# Mutating a minibinder against TusB

The target is TusB from Photorhabdus laumondii subsp. laumondii. Its binding site combines a helix, neighboring strands and nearby loops, presenting a hydrophobic patch bordered by polar and charged groups.

Target sequence: MLYTVGRSPYQCDFNVISKLLARGDDILFIQDGVLAGIEGNCYLSALISCGAALYALKEDIEARGLDDQVSDKVQVIDYTDFVNLTVKHHQQFAW

Starting minibinder, 82 residues: GSSSVVVLFRDKNGNLRRARFPVKEMTVEITPSEEEPDVDYTLDILQRYIIMAANSKAYKKSKKGQAALDAAIEIFRIVKAQ

Predicted complex (target, then binder):
Amino acid sequence: MLYTVGRSPYQCDFNVISKLLARGDDILFIQDGVLAGIEGNCYLSALISCGAALYALKEDIEARGLDDQVSDKVQVIDYTDFVNLTVKHHQQFAW
Amino acid sequence: GSSSVVVLFRDKNGNLRRARFPVKEMTVEITPSEEEPDVDYTLDILQRYIIMAANSKAYKKSKKGQAALDAAIEIFRIVKAQ
């Protein structure tokens, strides 16, 4: 399943998201959600432990000036890669 | 009008169930069903309910609300594993 996360960890409860994740899921941080992909974020380790792959949209990272702060555990992707994630998964869900 | 979220699912023992989540009452009622679940529909509806309940101040303050949320998460995990 693909989860798109558009809210920052300061705006919603990421503990519930971690309970829904399983291996083979992908998480894409978009909009303010890219803040969850920043190095030193306490929510990031919990998401990594669930075995989901973590992505952040390049456009949203660049728009916020965060290029140098993204964790090496998060893959920055463009719109083409985003489309490929939507094709990979049977269902997509916006958090 | 109060709204309810309703899903069909197959439980751990293979029995068909209907779960009803009245939003205002913050409860859950699980009853037998004769209808085969649409797995994708069930997962979609459960996620919408879980997001609403997880971000609701009323649900966070309610023991019943937390129990209903926990039930929705458990049903989601059961159905997703199928």

All structures and outcomes here are computed, so each verdict comes from a prediction rather than an experiment.

The binder begins with helices 1 and 3 against TusB. On helix 1, Asp40 hydrogen-bonds to target His90 and Gln91, while Gln47, Ile50, Ile51 and Ala54 cover target Val16, Leu20, Phe93 and Trp95. On helix 3, Ile73, Phe76, Arg77 and Lys80 meet target Met1, Tyr3, Lys19, Leu20 and Asp25. Each variant is made from, and compared with, the best design so far, called the baseline. All mutations are in the binder.

## Variant 1: A54Y

Binder Ala54, on helix 1, rests against target Val16. Taken on its own, A54Y appears roughly neutral for predicted binding, and the baseline stays. The tyrosine keeps Val16 and reaches target Asp13, Asn15 and Lys19, but binder Ile73 loses its packing on Lys19 and Leu20. The gain and loss may cancel.

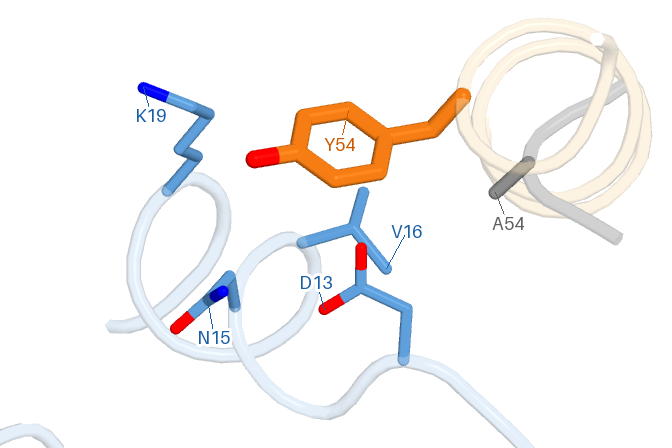
A54Y beside target Asp13, Asn15, Val16 and Lys19, with the old side chain gray, the new one orange and target residues blue. Only one of the repeated predictions is pictured each time, with dashes for its possible hydrogen bonds; the discussion ignores those that don't recur across predictions.

## Variant 2: D40S and R77D

Binder Asp40 hydrogen-bonds to target His90 and Gln91, and binder Arg77 to the backbone of target Lys19. Here the pair sharply lowers predicted binding and is dropped. The binder cannot be placed reliably. Shortening both side chains may remove polar anchors, although their separate effects are unknown.

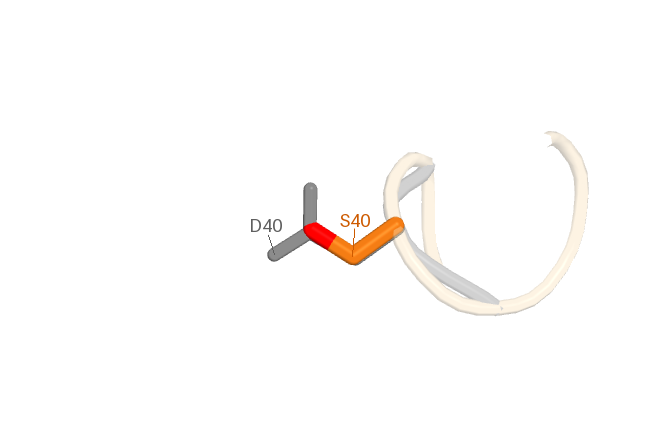
D40S, with the old binder laid onto the new pose and no target residue near enough to draw.

## Variant 3: Y41L

Binder Tyr41 sits on helix 1 without consistently touching TusB. Engineered into the baseline, Y41L is predicted to preserve binding, and it is not kept. Leucine also makes no lasting contact, which probably explains the tolerance despite small contact gains elsewhere.

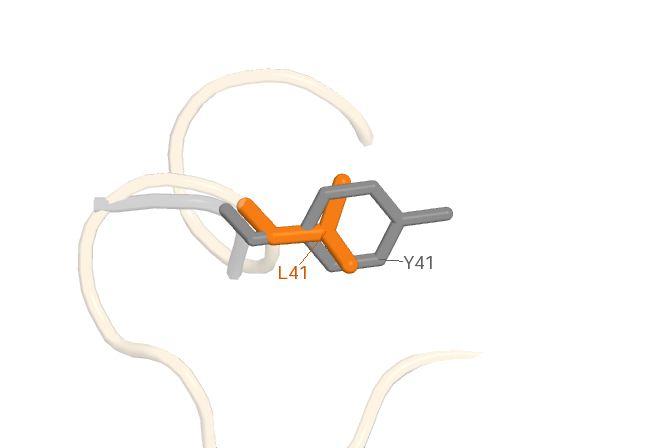
Y41L, with no target residue close enough to show.

## Variant 4: K80M

Binder Lys80, on helix 3, forms a salt bridge with target Asp25 and hydrogen-bonds to Tyr3 and the Leu20 backbone. Built from the baseline, the K80M variant is predicted to bind neither more strongly nor more weakly, so lysine stays.

Methionine trades those polar contacts for packing on target Met1. Binder Asp40 loses its hydrogen bonds, while binder Gln47 bonds to the target Ala94 backbone and binder Lys60 engages target Gln11 and Asp13. These gains may offset the losses.

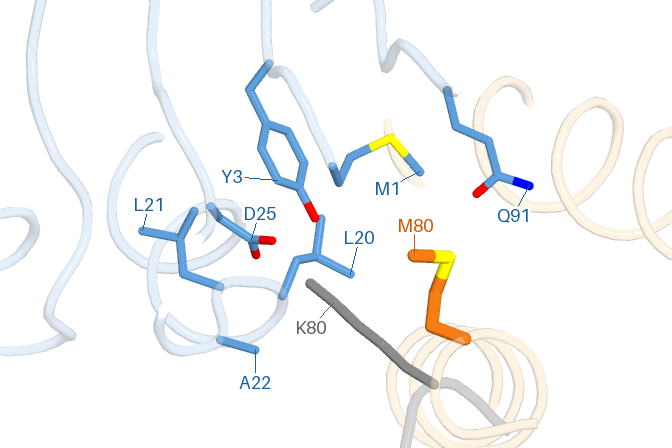
K80M among target residues including Met1, Tyr3, Leu20 and Asp25.

## Variant 5: F9Y, T31E and I45S

Binder Phe9 on strand 1, Thr31 on strand 3 and Ile45 on helix 1 all lack stable target contacts. Modelling these mutations suggests essentially unchanged binding, and the baseline stands. The replacements also stay off the target, while binder Gln47 takes over from Lys80 in bonding to target Tyr3.

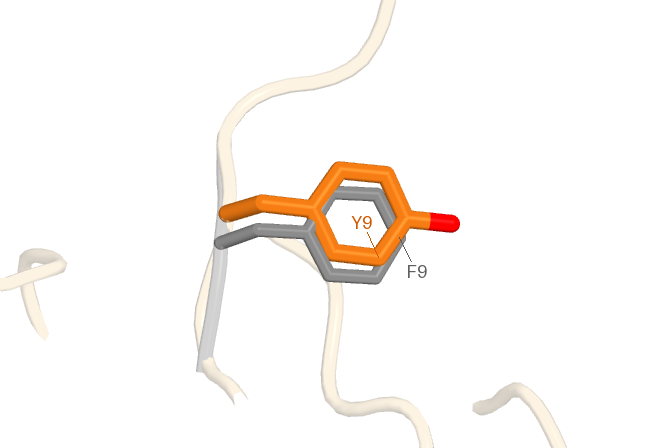
F9Y, with no target residue within drawing range.

## Variant 6: N55W and F76W

Binder Asn55, on helix 1, grazes target Arg7, Cys12 and Asp13, while Phe76, on helix 3, lies against target Met1 and Leu20. Taken together, the mutations appear to disfavor binding in the prediction, and the variant is set aside. No dependable arrangement emerges. Either bulky indole ring could crowd the interface, and this variant cannot distinguish them.

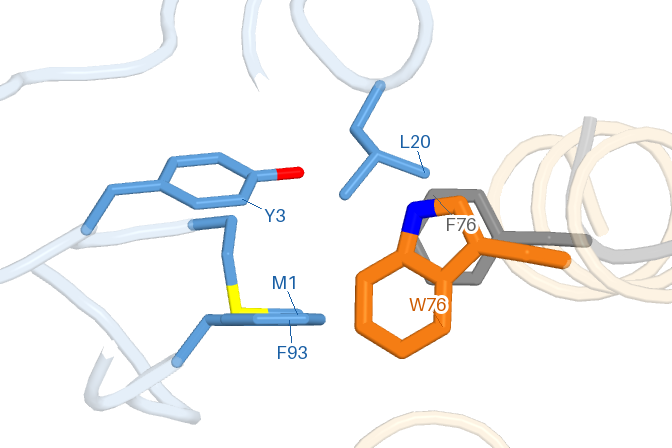
F76W beside target Met1, Tyr3, Leu20 and Phe93.

## Variant 7: V23A, F76W and K80R

Binder Val23 is a loop residue with no regular target partner. Binder Phe76 touches target Met1 and Leu20, and binder Lys80 bonds to target Tyr3, Leu20 and Asp25. Here the combination slightly raises predicted binding and becomes the baseline.

Trp76 extends its packing to target Phe93. Arg80 keeps the Asp25 salt bridge without lysine's other bonds, and Ala23 stays off the target. Broader aromatic coverage is a plausible benefit, though no mutation is isolated. Since Trp76 is accommodated here, N55W becomes the likelier cause of the previous setback.

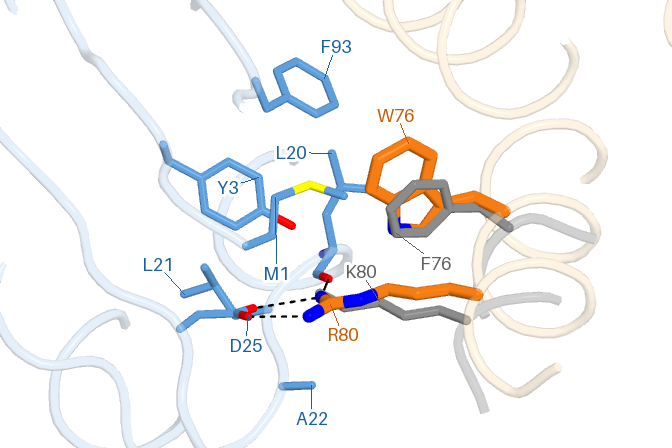
K80R and F76W with target residues including Met1, Leu20, Asp25 and Phe93.

## Variant 8: S2N

Binder Ser2 lies in a loop with no persistent target contact. Introduced into the baseline, S2N preserves computed binding and is not adopted. Asparagine finds no partner either. Some polar contacts rearrange elsewhere, with no evident net effect.

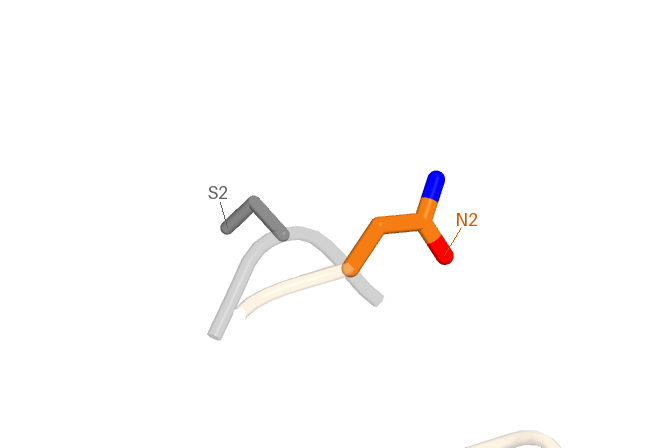
S2N, with no target residue near enough to appear.

## Variant 9: D70E, R77A and R80W

On binder helix 3, Asp70 has no stable target partner, Arg77 bonds to the target Lys19 backbone, and Arg80 pairs with target Asp25. This variant is predicted to be a far weaker binder than the baseline and is discarded. Its placement is uncertain. Losing both arginines may release the helix, or Trp80 may be too bulky. The earlier tolerance of K80M argues against blaming the lost salt bridge alone.

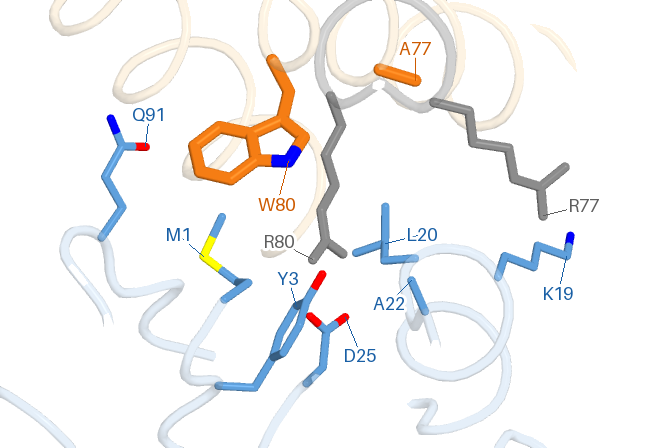
R80W and R77A near target residues including Met1, Lys19, Leu20 and Asp25.

## Variant 10: I51V and K63P

Binder Ile51, on helix 1, contacts target Phe93 and Trp95, whereas Lys63, on helix 3, has no lasting contact. Modelling the pair suggests better binding, and both mutations enter the baseline. Val51 touches the same aromatic residues and Pro63 stays off the target, so the contacts do not explain the gain. A closer fit from valine or a stiffer backbone from proline might contribute.

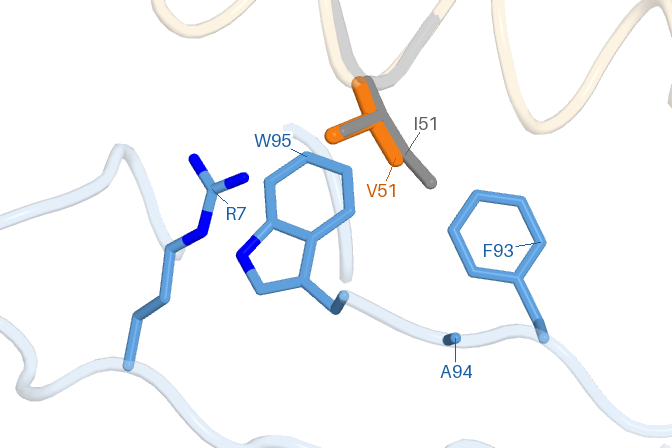
I51V beside target Arg7, Phe93, Ala94 and Trp95.

## Variant 11: I73Y

Binder Ile73, on helix 3, sits against target Lys19 and Leu20. Taken on its own, I73Y appears to strongly disfavor binding in the model, so isoleucine remains. The complex is too uncertain for new contacts to be read. The long, rigid tyrosine probably does not fit a space suited to a compact aliphatic group.

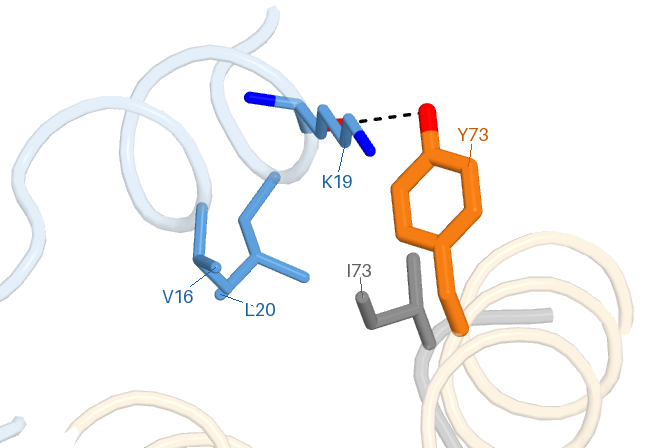
I73Y with target Val16, Lys19 and Leu20.

## Variant 12: Q47H

Binder Gln47, on helix 1, now touches target Phe93 and hydrogen-bonds to the Ala94 backbone. Here Q47H slightly raises predicted binding and is carried forward. Histidine gives up that bond but contacts both Phe93 and Trp95. Its flat ring may suit this aromatic surface a little better than a flexible amide.

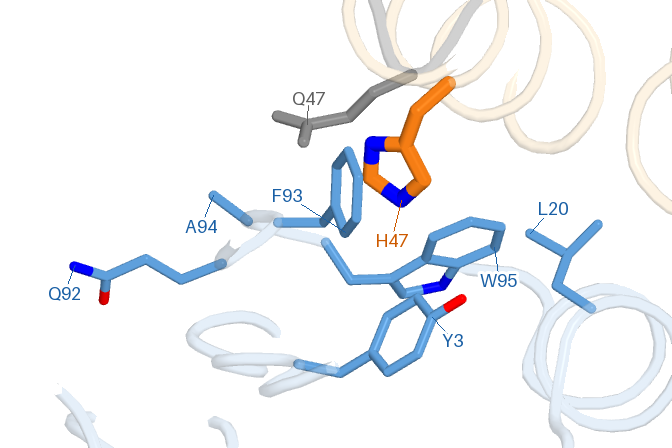
Q47H among target residues including Phe93, Ala94 and Trp95.

## Variant 13: N55S

In the current baseline, binder Asn55 touches target Cys12 and hydrogen-bonds to the Asp13 backbone. Engineered into this design, N55S tightens predicted binding and joins the baseline.

Serine makes no consistent target contact, so new interactions cannot account for the improvement. A smaller residue may let the rest of helix 1 settle more comfortably, which would also fit the setback with the variant containing Trp55. A residue can make a hydrogen bond and still be worth replacing.

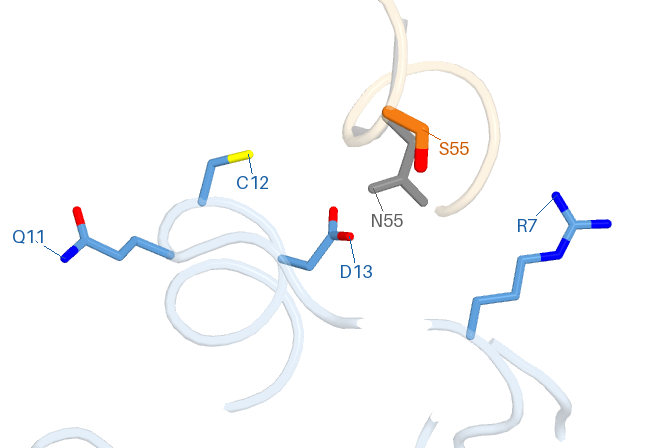
N55S near target Arg7, Gln11, Cys12 and Asp13.

## Variant 14: N13D, P22D and W76F

Binder Asn13, in a loop, and Pro22, on strand 2, lack regular target contacts. Binder Trp76 now covers target Met1, Tyr3, Leu20 and Phe93 and bonds to the Leu20 backbone. Modelling the three mutations suggests slightly poorer binding, so the baseline holds.

Neither aspartate engages TusB. Phe76 retains only the Met1 and Leu20 packing, and binder Asp44 loses a hydrogen bond to target Gln91. Giving up the indole's area and NH donor is a likely cause, though the added charges could matter.

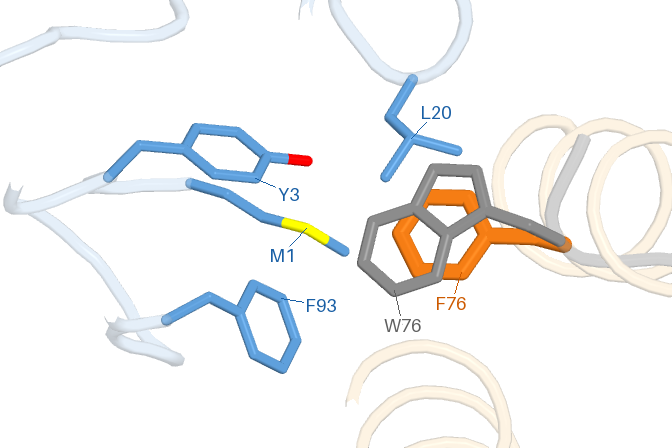
W76F against target Met1, Tyr3, Leu20 and Phe93.

## Variant 15: D40S, S55H and W76I

Binder Asp40 bonds to target His90 and Gln91, binder Ser55 has no steady partner, and binder Trp76 spans the patch around target Leu20. Taken together, these mutations appear to disfavor predicted binding heavily, and none is kept.

Ser40 retains only the backbone hydrogen bond to Gln91, and Ile76 touches only Leu20. His55 gains a bond to target Arg7 and packing on Cys12. Binder His47 shifts from target Trp95 toward Met1 and Tyr3, and binder Asp44 loses Gln91. The new contacts apparently cannot make up for weakened anchoring on both helices.

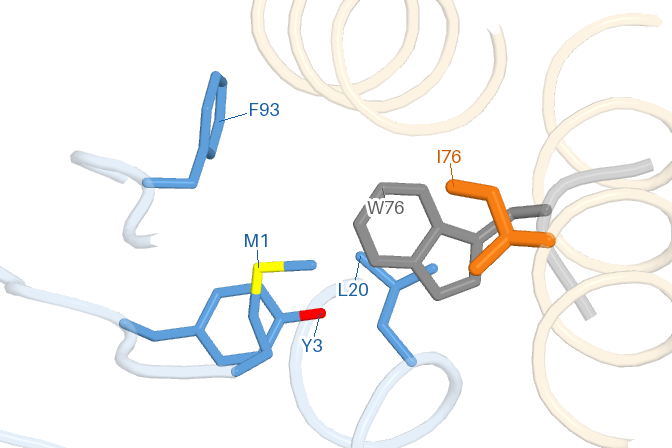
W76I with target Met1, Tyr3, Leu20 and Phe93.

## Variant 16: H47W and R80K

Binder His47 now lies against target Phe93, Ala94 and Trp95, hydrogen-bonding to the last. Binder Arg80 touches target Met1, bonds to the Leu20 backbone and pairs with Asp25. Taken as a pair, the mutations appear neutral for predicted binding and are not retained.

Trp47 adds packing on target Tyr3 and Leu20 and moves its hydrogen bond to the Ala94 backbone. Lys80 keeps arginine's partners and adds Tyr3. Binder Leu43 and Ala54 gain packing, while Trp76 loses target Met1. The extra contacts may largely redistribute coverage of an already occupied patch.

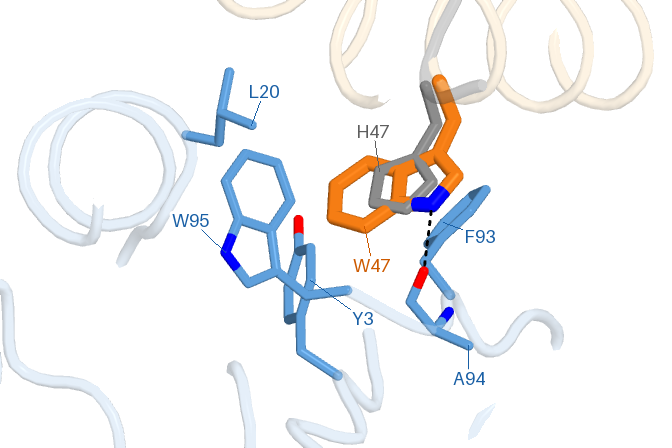
H47W among target Tyr3, Leu20, Phe93, Ala94 and Trp95.

## Variant 17: H47V

Binder His47 again starts against target Phe93, Ala94 and Trp95. Here H47V keeps predicted binding about steady, and histidine stays. Valine still touches Phe93 and Trp95, binder Leu43 gains Phe93, and binder Asp44 loses its bond to target Gln91. Because histidine, tryptophan and valine fare similarly, covering these target rings seems more important than having a ring or a hydrogen bond at position 47.

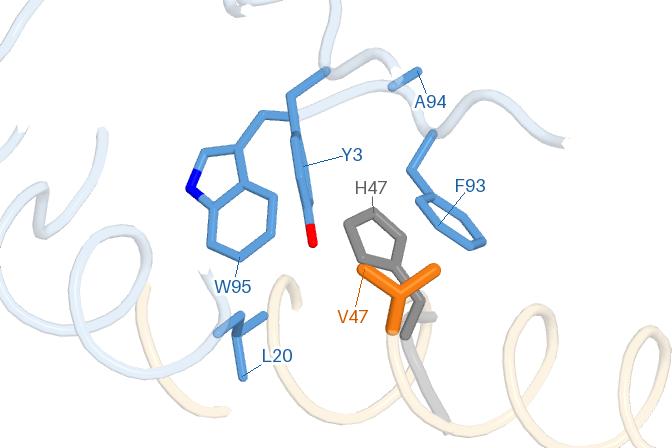
H47V beside target Tyr3, Leu20, Phe93, Ala94 and Trp95.

## The resulting design

The best design overall is variant 13, carrying V23A, Q47H, I51V, N55S, K63P, F76W and K80R. Its predicted binding is far better than that of the starting design, and its interface is modelled with moderate confidence.

Final sequence: GSSSVVVLFRDKNGNLRRARFPAKEMTVEITPSEEEPDVDYTLDILHRYIVMAASSKAYKKSPKGQAALDAAIEIWRIVRAQ

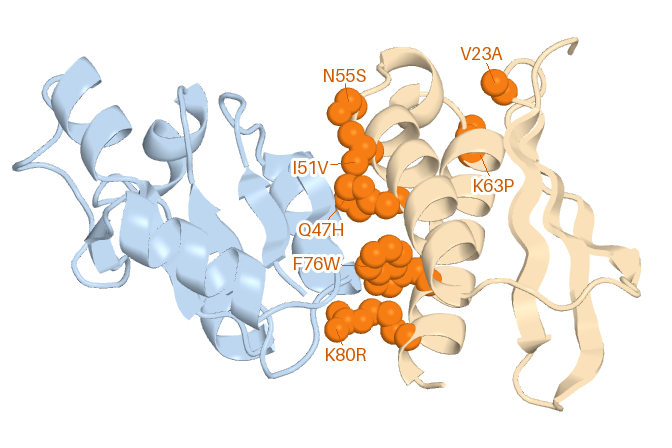
The whole final complex, with TusB pale blue, the binder pale orange and side chains that differ from the start as orange spheres.

## What TusB wants from a binder

The predictions favor two helices covering the hydrophobic surface around target Leu20, Phe93 and Trp95. On binder helix 1, Ile50, Val51 and Ala54 supply compact nonpolar packing. Position 47 accepts varied side chains that reach both target rings, and position 55 does best with a small serine. On helix 3, the preference is for isoleucine at 73 and probably tryptophan at 76, although position 76 only ever changes alongside others.

Around this core, the favored design places binder Asp40 and Asp44 by target His90 and Gln91, and binder Arg77 at the target Lys19 backbone. Arginine or lysine at binder position 80 pairs with target Asp25, though methionine is tolerated in the starting design.

The predictions argue against tyrosine at 73 and, less directly, large rings at 55. They also counsel keeping Asp40 and Arg77, since every variant replacing either fares far worse, always with other mutations present. Changes confined to positions off the interface make little difference, and additional contacts do not by themselves improve predicted binding.